A histidine sat at the end of a strand, on a surface that ran from a helix on one side to a loop rich in basic residues on the other. That surface belonged to our target, endonuclease YncB, a thermonuclease-family protein from Rhizobacter sp. OV335.

The target sequence: MMLRMRWRAGVWLAALLAAGSVQAASGVVTYVTDGDTLWVRVDGASPRAKPKKLRLRGIDAPEHCQAWGPQASEALARRVLHRRVQFETVAQDSYHRSVARVAIDGDDVAAWMVAQGHAWSDHYKRRDGGAYGALETQAKAARRGLFAQPGAIEPRVFRRMHGRCEVIAH

The starting design, a 67-residue minibinder: MSDKEYEERVDKILKEGHEFLKKNHGNYKDYFKFQKEVRKLMDFSEESLKKMEEALEKFKKKVEEEK

Every structure and outcome here was computed from models of the interface, and none was measured.

The histidine was the target's His82, and the binder surrounded it with Leu14 and His18 from its first helix and Tyr31 from its second. The binder's Tyr28 and Phe32 faced the target's helix, while Asp3 and Asp11 formed salt bridges with the target's Arg48 and Arg41. Each round was compared with the template, meaning the best design up to that point. Mutations always refer to the binder.

## Round 1: Arg39

We began with p.Arg39Leu, in the second helix, where the arginine only grazed the target's Tyr31. The variant scored far below the template. It could not be placed on the target with confidence, so there were no new contacts to read. Such a light touch hardly explained the drop, though the long, positively charged side chain may have mattered.

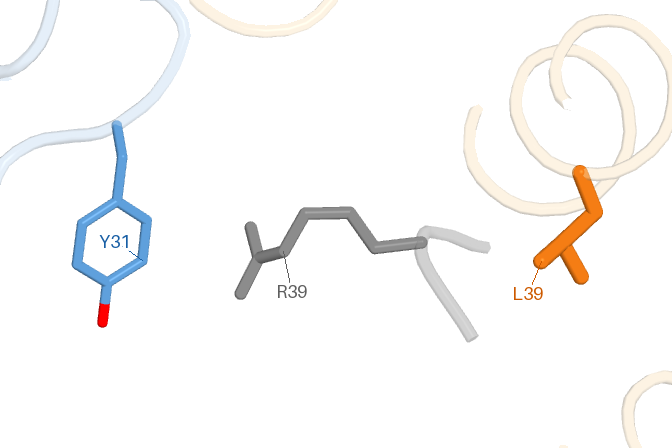
The p.Arg39Leu variant is laid onto the earlier pose by the target's Tyr31, with the old side chain gray, the new one orange and the target blue. The close-ups each come from a single predicted structure, whose polar contacts are dashed; only those that persist from model to model count as bonds in the text.

## Round 2: Phe32

In p.Phe32Leu, the residue replaced was a second-helix ring resting on the target's Ala77. Computed binding went down sharply, and no reliable pose emerged. Leucine is also hydrophobic, so the likely shortfall was shape: an alanine leaves room on a helix surface that a broad ring can cover.

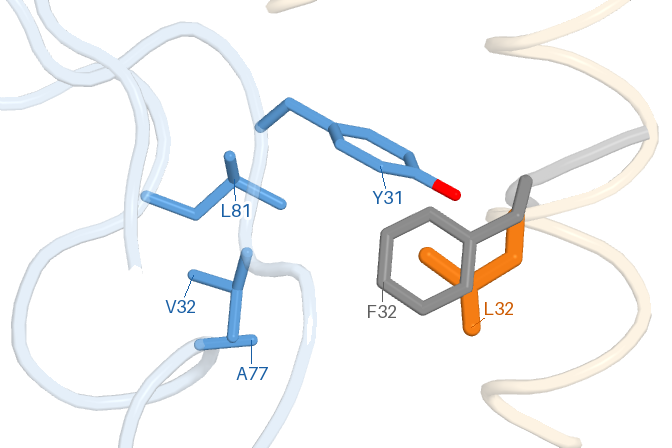
The p.Phe32Leu mutation is shown with the target's Tyr31, Val32, Ala77 and Leu81.

## Round 3: Tyr28

One turn earlier in that helix came p.Tyr28His. The tyrosine lay across Glu74, Ala77 and Arg78 of the target's helix. The result was a large predicted loss, with the binder's position left uncertain. Histidine's smaller, more polar ring probably could not span those three residues.

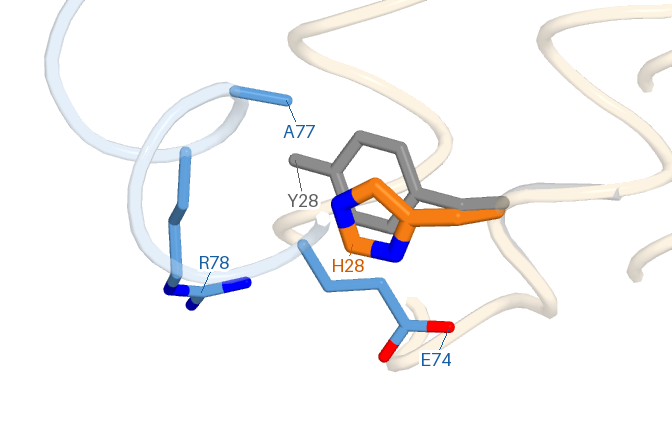
The p.Tyr28His variant is overlaid on the earlier pose beside the target's Glu74, Ala77 and Arg78.

## Round 4: Lys22

Next was p.Lys22Trp, at a first-helix lysine that just brushed the target's Arg78. It was predicted to destabilize the complex severely, and the model settled on no trustworthy arrangement. The contacts gave no explanation, although a rigid indole might have crowded this edge of the interface.

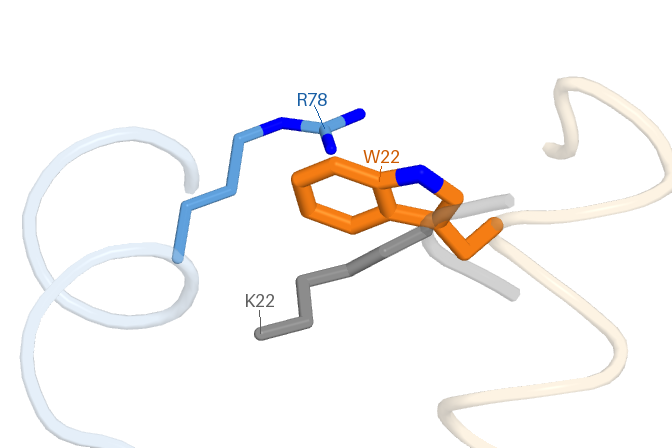
The p.Lys22Trp mutation appears next to the target's Arg78.

## Round 5: Glu7

With p.Glu7Asp, an acid in the first helix lost one carbon. The glutamate had leaned on Pro47 in the target's loop. The variant was predicted to bind more weakly, and its pose was uncertain. Aspartate holds its charge closer to the backbone and favors helices less, and either could have contributed.

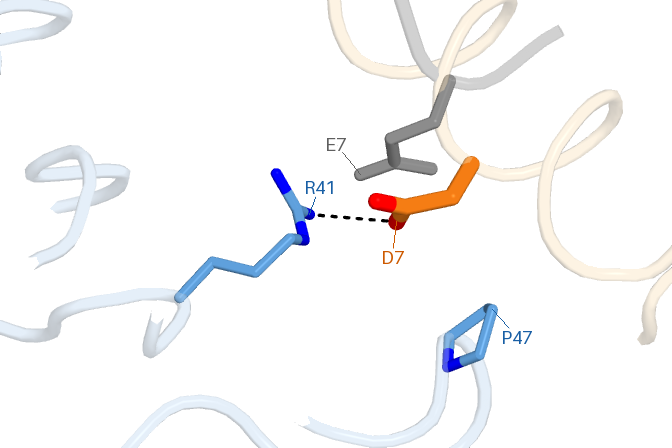
The p.Glu7Asp mutation is drawn with the target's Arg41 and Pro47.

## Round 6: Tyr28

The p.Tyr28Thr mutation put a small, branched residue where the ring had covered the target's Glu74, Ala77 and Arg78. Computed binding fell steeply, and no dependable pose was found. Threonine kept a hydroxyl but had little reach, which suggested that a hydroxyl alone could not stand in for a large ring.

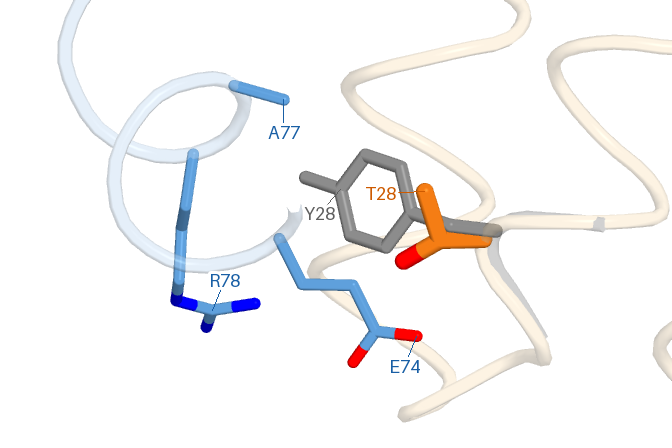
The p.Tyr28Thr variant is set on the earlier pose, with the target's Glu74, Ala77 and Arg78.

## Round 7: Glu7

In p.Glu7Ala, the acid lying against the target's Pro47 was trimmed to a methyl group. This scored above the template and took its place. Alanine scarcely reached Pro47, so added contact was not the explanation. Taken with the aspartate result, it suggested that this spot preferred a neutral, helix-friendly residue to an acid that made no salt bridge.

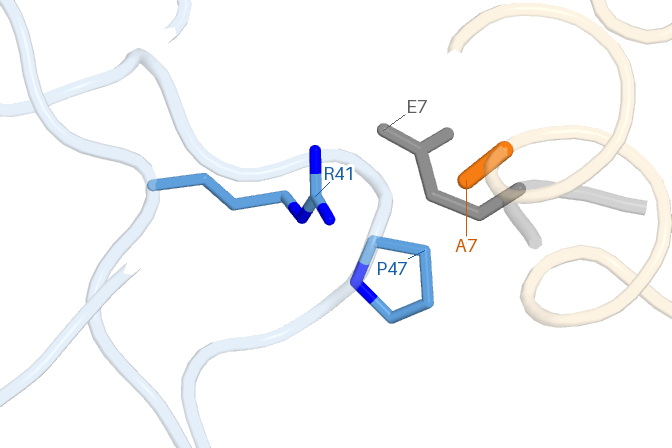
The p.Glu7Ala mutation is shown near the target's Arg41 and Pro47.

## Round 8: Phe44

On the template that now carried Ala7, p.Phe44Gly removed a loop side chain that nestled against the target's Pro47 and Arg48. The predicted loss was large. Glycine kept no lasting contact with the target. An aromatic face suits both a proline ring and an arginine, and the binder had probably lost an anchor while gaining a floppier loop.

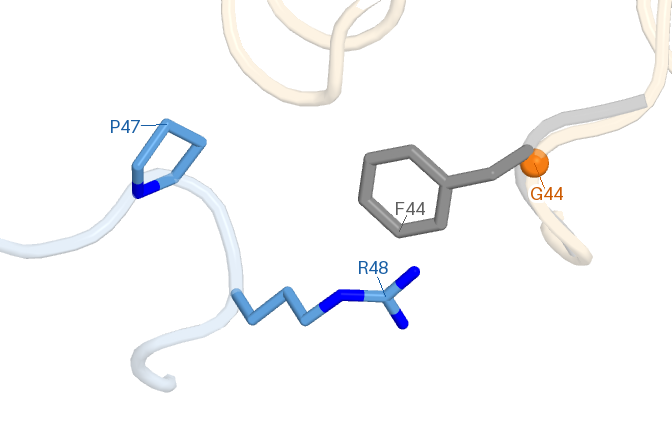
The p.Phe44Gly mutation is seen beside the target's Pro47 and Arg48.

## Round 9: Gln35

Then came p.Gln35Thr, in the second helix. The glutamine hydrogen-bonded to the backbone of the target's Thr30 and lay against its Tyr31. Computed binding was about unchanged, and the template stayed. Threonine, presumably too short to reach the strand, made no consistent contact, and the binder adopted a different pose. The similar score therefore did not show that glutamine was dispensable in the original pose.

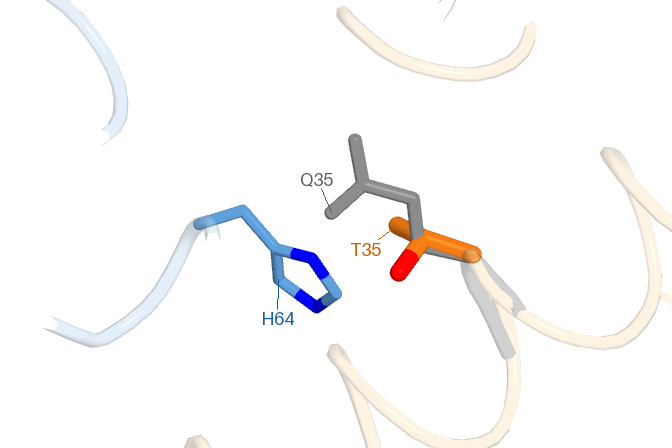
For p.Gln35Thr, the old binder is laid onto the new pose, with the target's His64 drawn.

## Round 10: Tyr31

The p.Tyr31Arg mutation replaced the binder's own Tyr31, which touched the target's Leu81 and hydrogen-bonded to its His82. The variant scored level with the template and was not adopted. Arginine found no stable partner, and here too the pose changed. A charged side chain is a poor match for leucine, but the contacts did not explain why the score held.

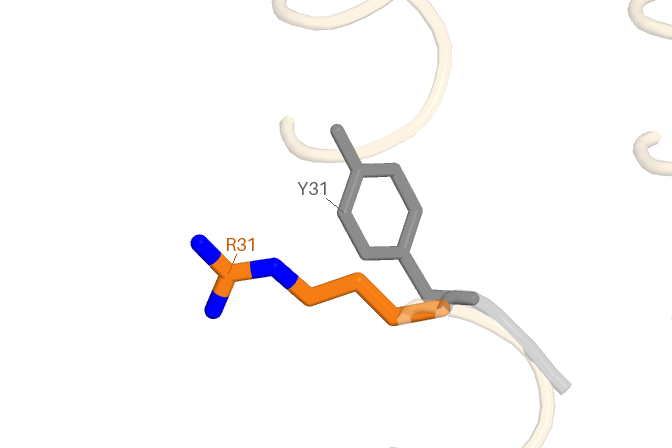
For p.Tyr31Arg, the old binder is laid onto the new pose, with no target residue close enough to draw.

## Round 11: Leu14

In the first helix, p.Leu14Ile swapped one isomer for another at a residue pressed against the target's His82. The variant was predicted to bind far more weakly. Isoleucine only skimmed the histidine. It branches nearer the backbone, so the same atoms probably ended up in less useful places.

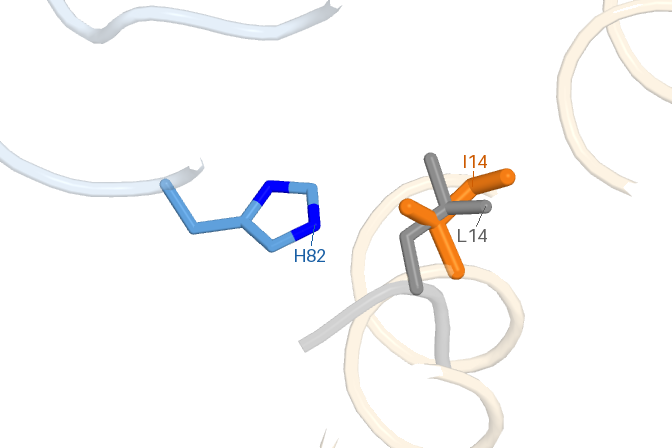
The p.Leu14Ile mutation is shown with the target's His82.

## Round 12: Lys4

Near the binder's amino terminus, p.Lys4Val changed a lysine that had only marginal contact with the target's Pro47. It scored well below the template. Valine did settle against Pro47, but the binder's Lys15 lost its contact with the target's His82. The helix may have shifted, gaining at one end at the expense of the other.

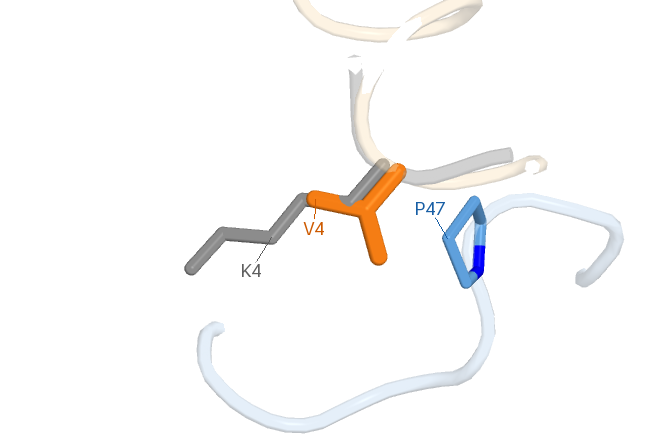
The p.Lys4Val mutation appears beside the target's Pro47.

## Round 13: Phe44

With p.Phe44Glu, an acid replaced the ring that lay on the target's Pro47 and Arg48. The mutation was predicted to destabilize the complex. Glutamate formed no persistent contact, even with that arginine.

Elsewhere, the binder's Lys4 met the target's Pro47, and Leu14 moved from the target's His82 to its Tyr31. The hydrogen bond to His82 passed from the binder's Tyr31 to His18, and Gln35 lost its bond to the target's Thr30 backbone. As with glycine, the missing aromatic surface was the likely cost.

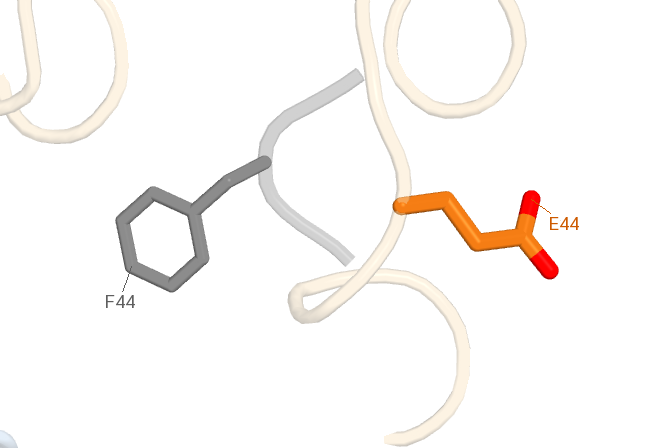
For p.Phe44Glu, the old binder is laid onto the new pose, and no target residue is near enough to appear.

## Round 14: Tyr28

The p.Tyr28Phe mutation took just the hydroxyl off the ring that spanned the target's Glu74, Ala77 and Arg78. Computed binding dropped a long way. Phenylalanine held the first two residues but lost Arg78. The binder's Leu14 also traded the target's His82 for its Tyr31, and Gln35 moved its backbone hydrogen bond from the target's Thr30 to Val32. The position seemed to need a ring with enough reach, and perhaps some polarity, to engage the arginine.

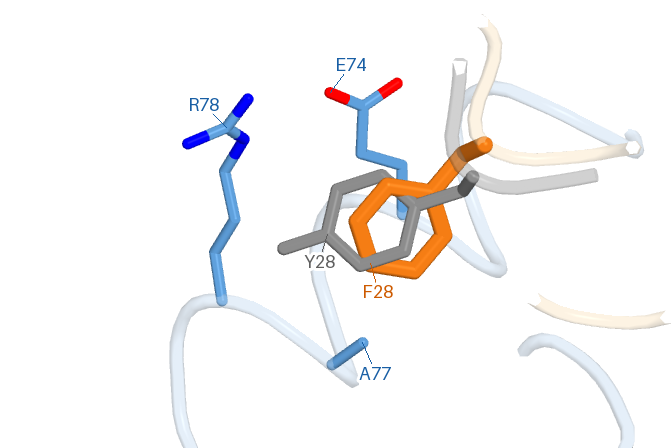
The p.Tyr28Phe mutation is drawn against the target's Glu74, Ala77 and Arg78.

## Round 15: Arg39

In p.Arg39Lys, one basic residue replaced another. In this template the arginine rested on the target's Tyr31. There was no appreciable predicted gain or loss, so the arginine stayed. Lysine made the same contact. Set beside the leucine result, this suggested that length and positive charge mattered more than the particular head group.

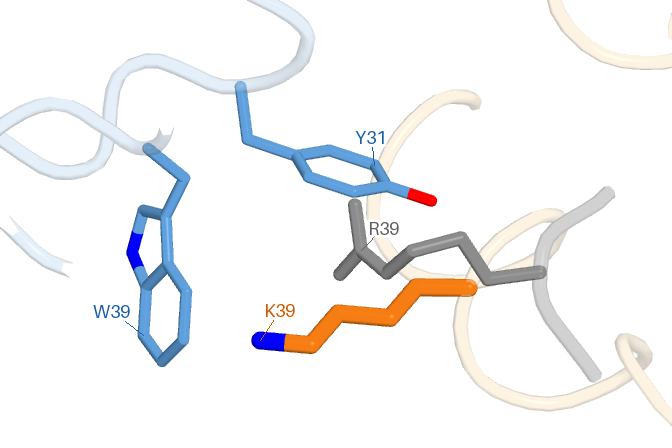
The p.Arg39Lys mutation is shown with the target's Tyr31 and Trp39.

## Round 16: Tyr28

With p.Tyr28Trp, an indole took over from the tyrosine on the target's Glu74, Ala77 and Arg78. The variant was predicted to bind more tightly and became the template. Tryptophan kept all three contacts and added the target's Leu81, while the binder's Phe32 picked up Glu74.

The binder's Leu14 switched from the target's His82 to its Tyr31, His18 replaced the binder's Tyr31 as hydrogen-bond partner of His82, and Gln35 released the target's Thr30 backbone. Those shifts had also appeared in a variant that scored lower, so the indole's wider coverage was the likelier cause.

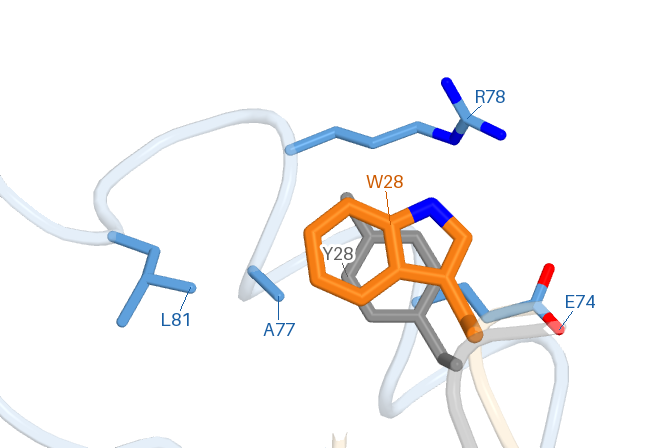
The p.Tyr28Trp mutation is seen with the target's Glu74, Ala77, Arg78 and Leu81.

## Round 17: Met42

On the template carrying Ala7 and Trp28, p.Met42Glu changed a loop methionine that made only glancing contact with the target's Tyr31. The predicted gain was large, and the mutation was kept. Glutamate hydrogen-bonded to that tyrosine, formed a salt bridge with the target's Arg41, and made a backbone hydrogen bond with its Lys50. The binder's Ala7 also came to rest on Arg41. This acid probably helped because it found polar partners that methionine's side chain could not satisfy.

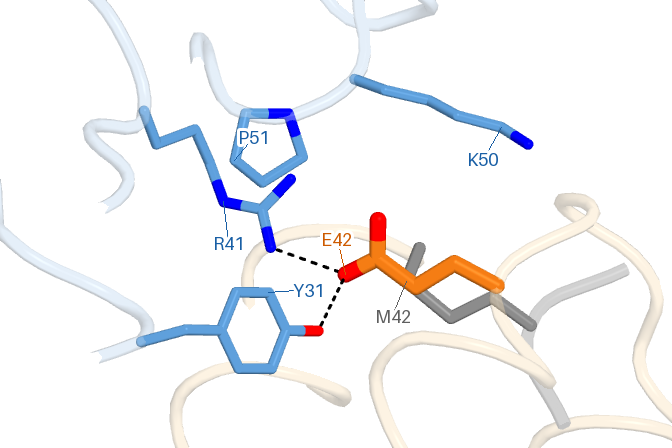
The p.Met42Glu mutation is shown among the target's Tyr31, Arg41, Lys50 and Pro51.

## What the target wanted

The best design overall was p.Glu7Ala+p.Tyr28Trp+p.Met42Glu, which scored far above the start and had a confidently predicted interface.

Its sequence: MSDKEYAERVDKILKEGHEFLKKNHGNWKDYFKFQKEVRKLEDFSEESLKKMEEALEKFKKKVEEEK

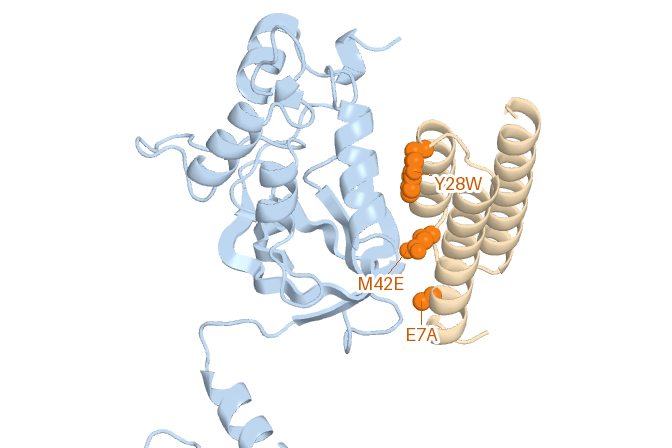
The whole final complex shows the target in pale blue, the binder in pale orange and the side chains that differ from the start as orange spheres.

Against the target's helix, the predictions favored large aromatics: tryptophan at binder position 28, reaching from Glu74 to Arg78 and Leu81, and phenylalanine at 32, over Ala77. At the target's Pro47 and Arg48, they favored keeping the ring of the binder's Phe44.

Around the target's Arg41, they favored glutamate at binder position 42 and alanine at 7. Against the target's Tyr31, they favored leucine at 14 and a long basic residue at 39. The binder's Asp3 and Asp11 supplied further salt bridges, and Lys15 and His18 met the target's His82, though none of these four was varied. The binder's Tyr31 and Gln35 could be replaced at little computed cost, but the pose changed when they were.

The predictions argued against smaller side chains at binder positions 28 and 32, glycine at 44, leucine at 39, tryptophan at 22, and the beta-branched residues tried at 4 and 14. They also argued against adding acids merely because the target had arginines nearby. Acids were disfavored at 7 and 44, where they formed no salt bridge, and strongly favored at 42, where the carboxylate met both an arginine and a tyrosine.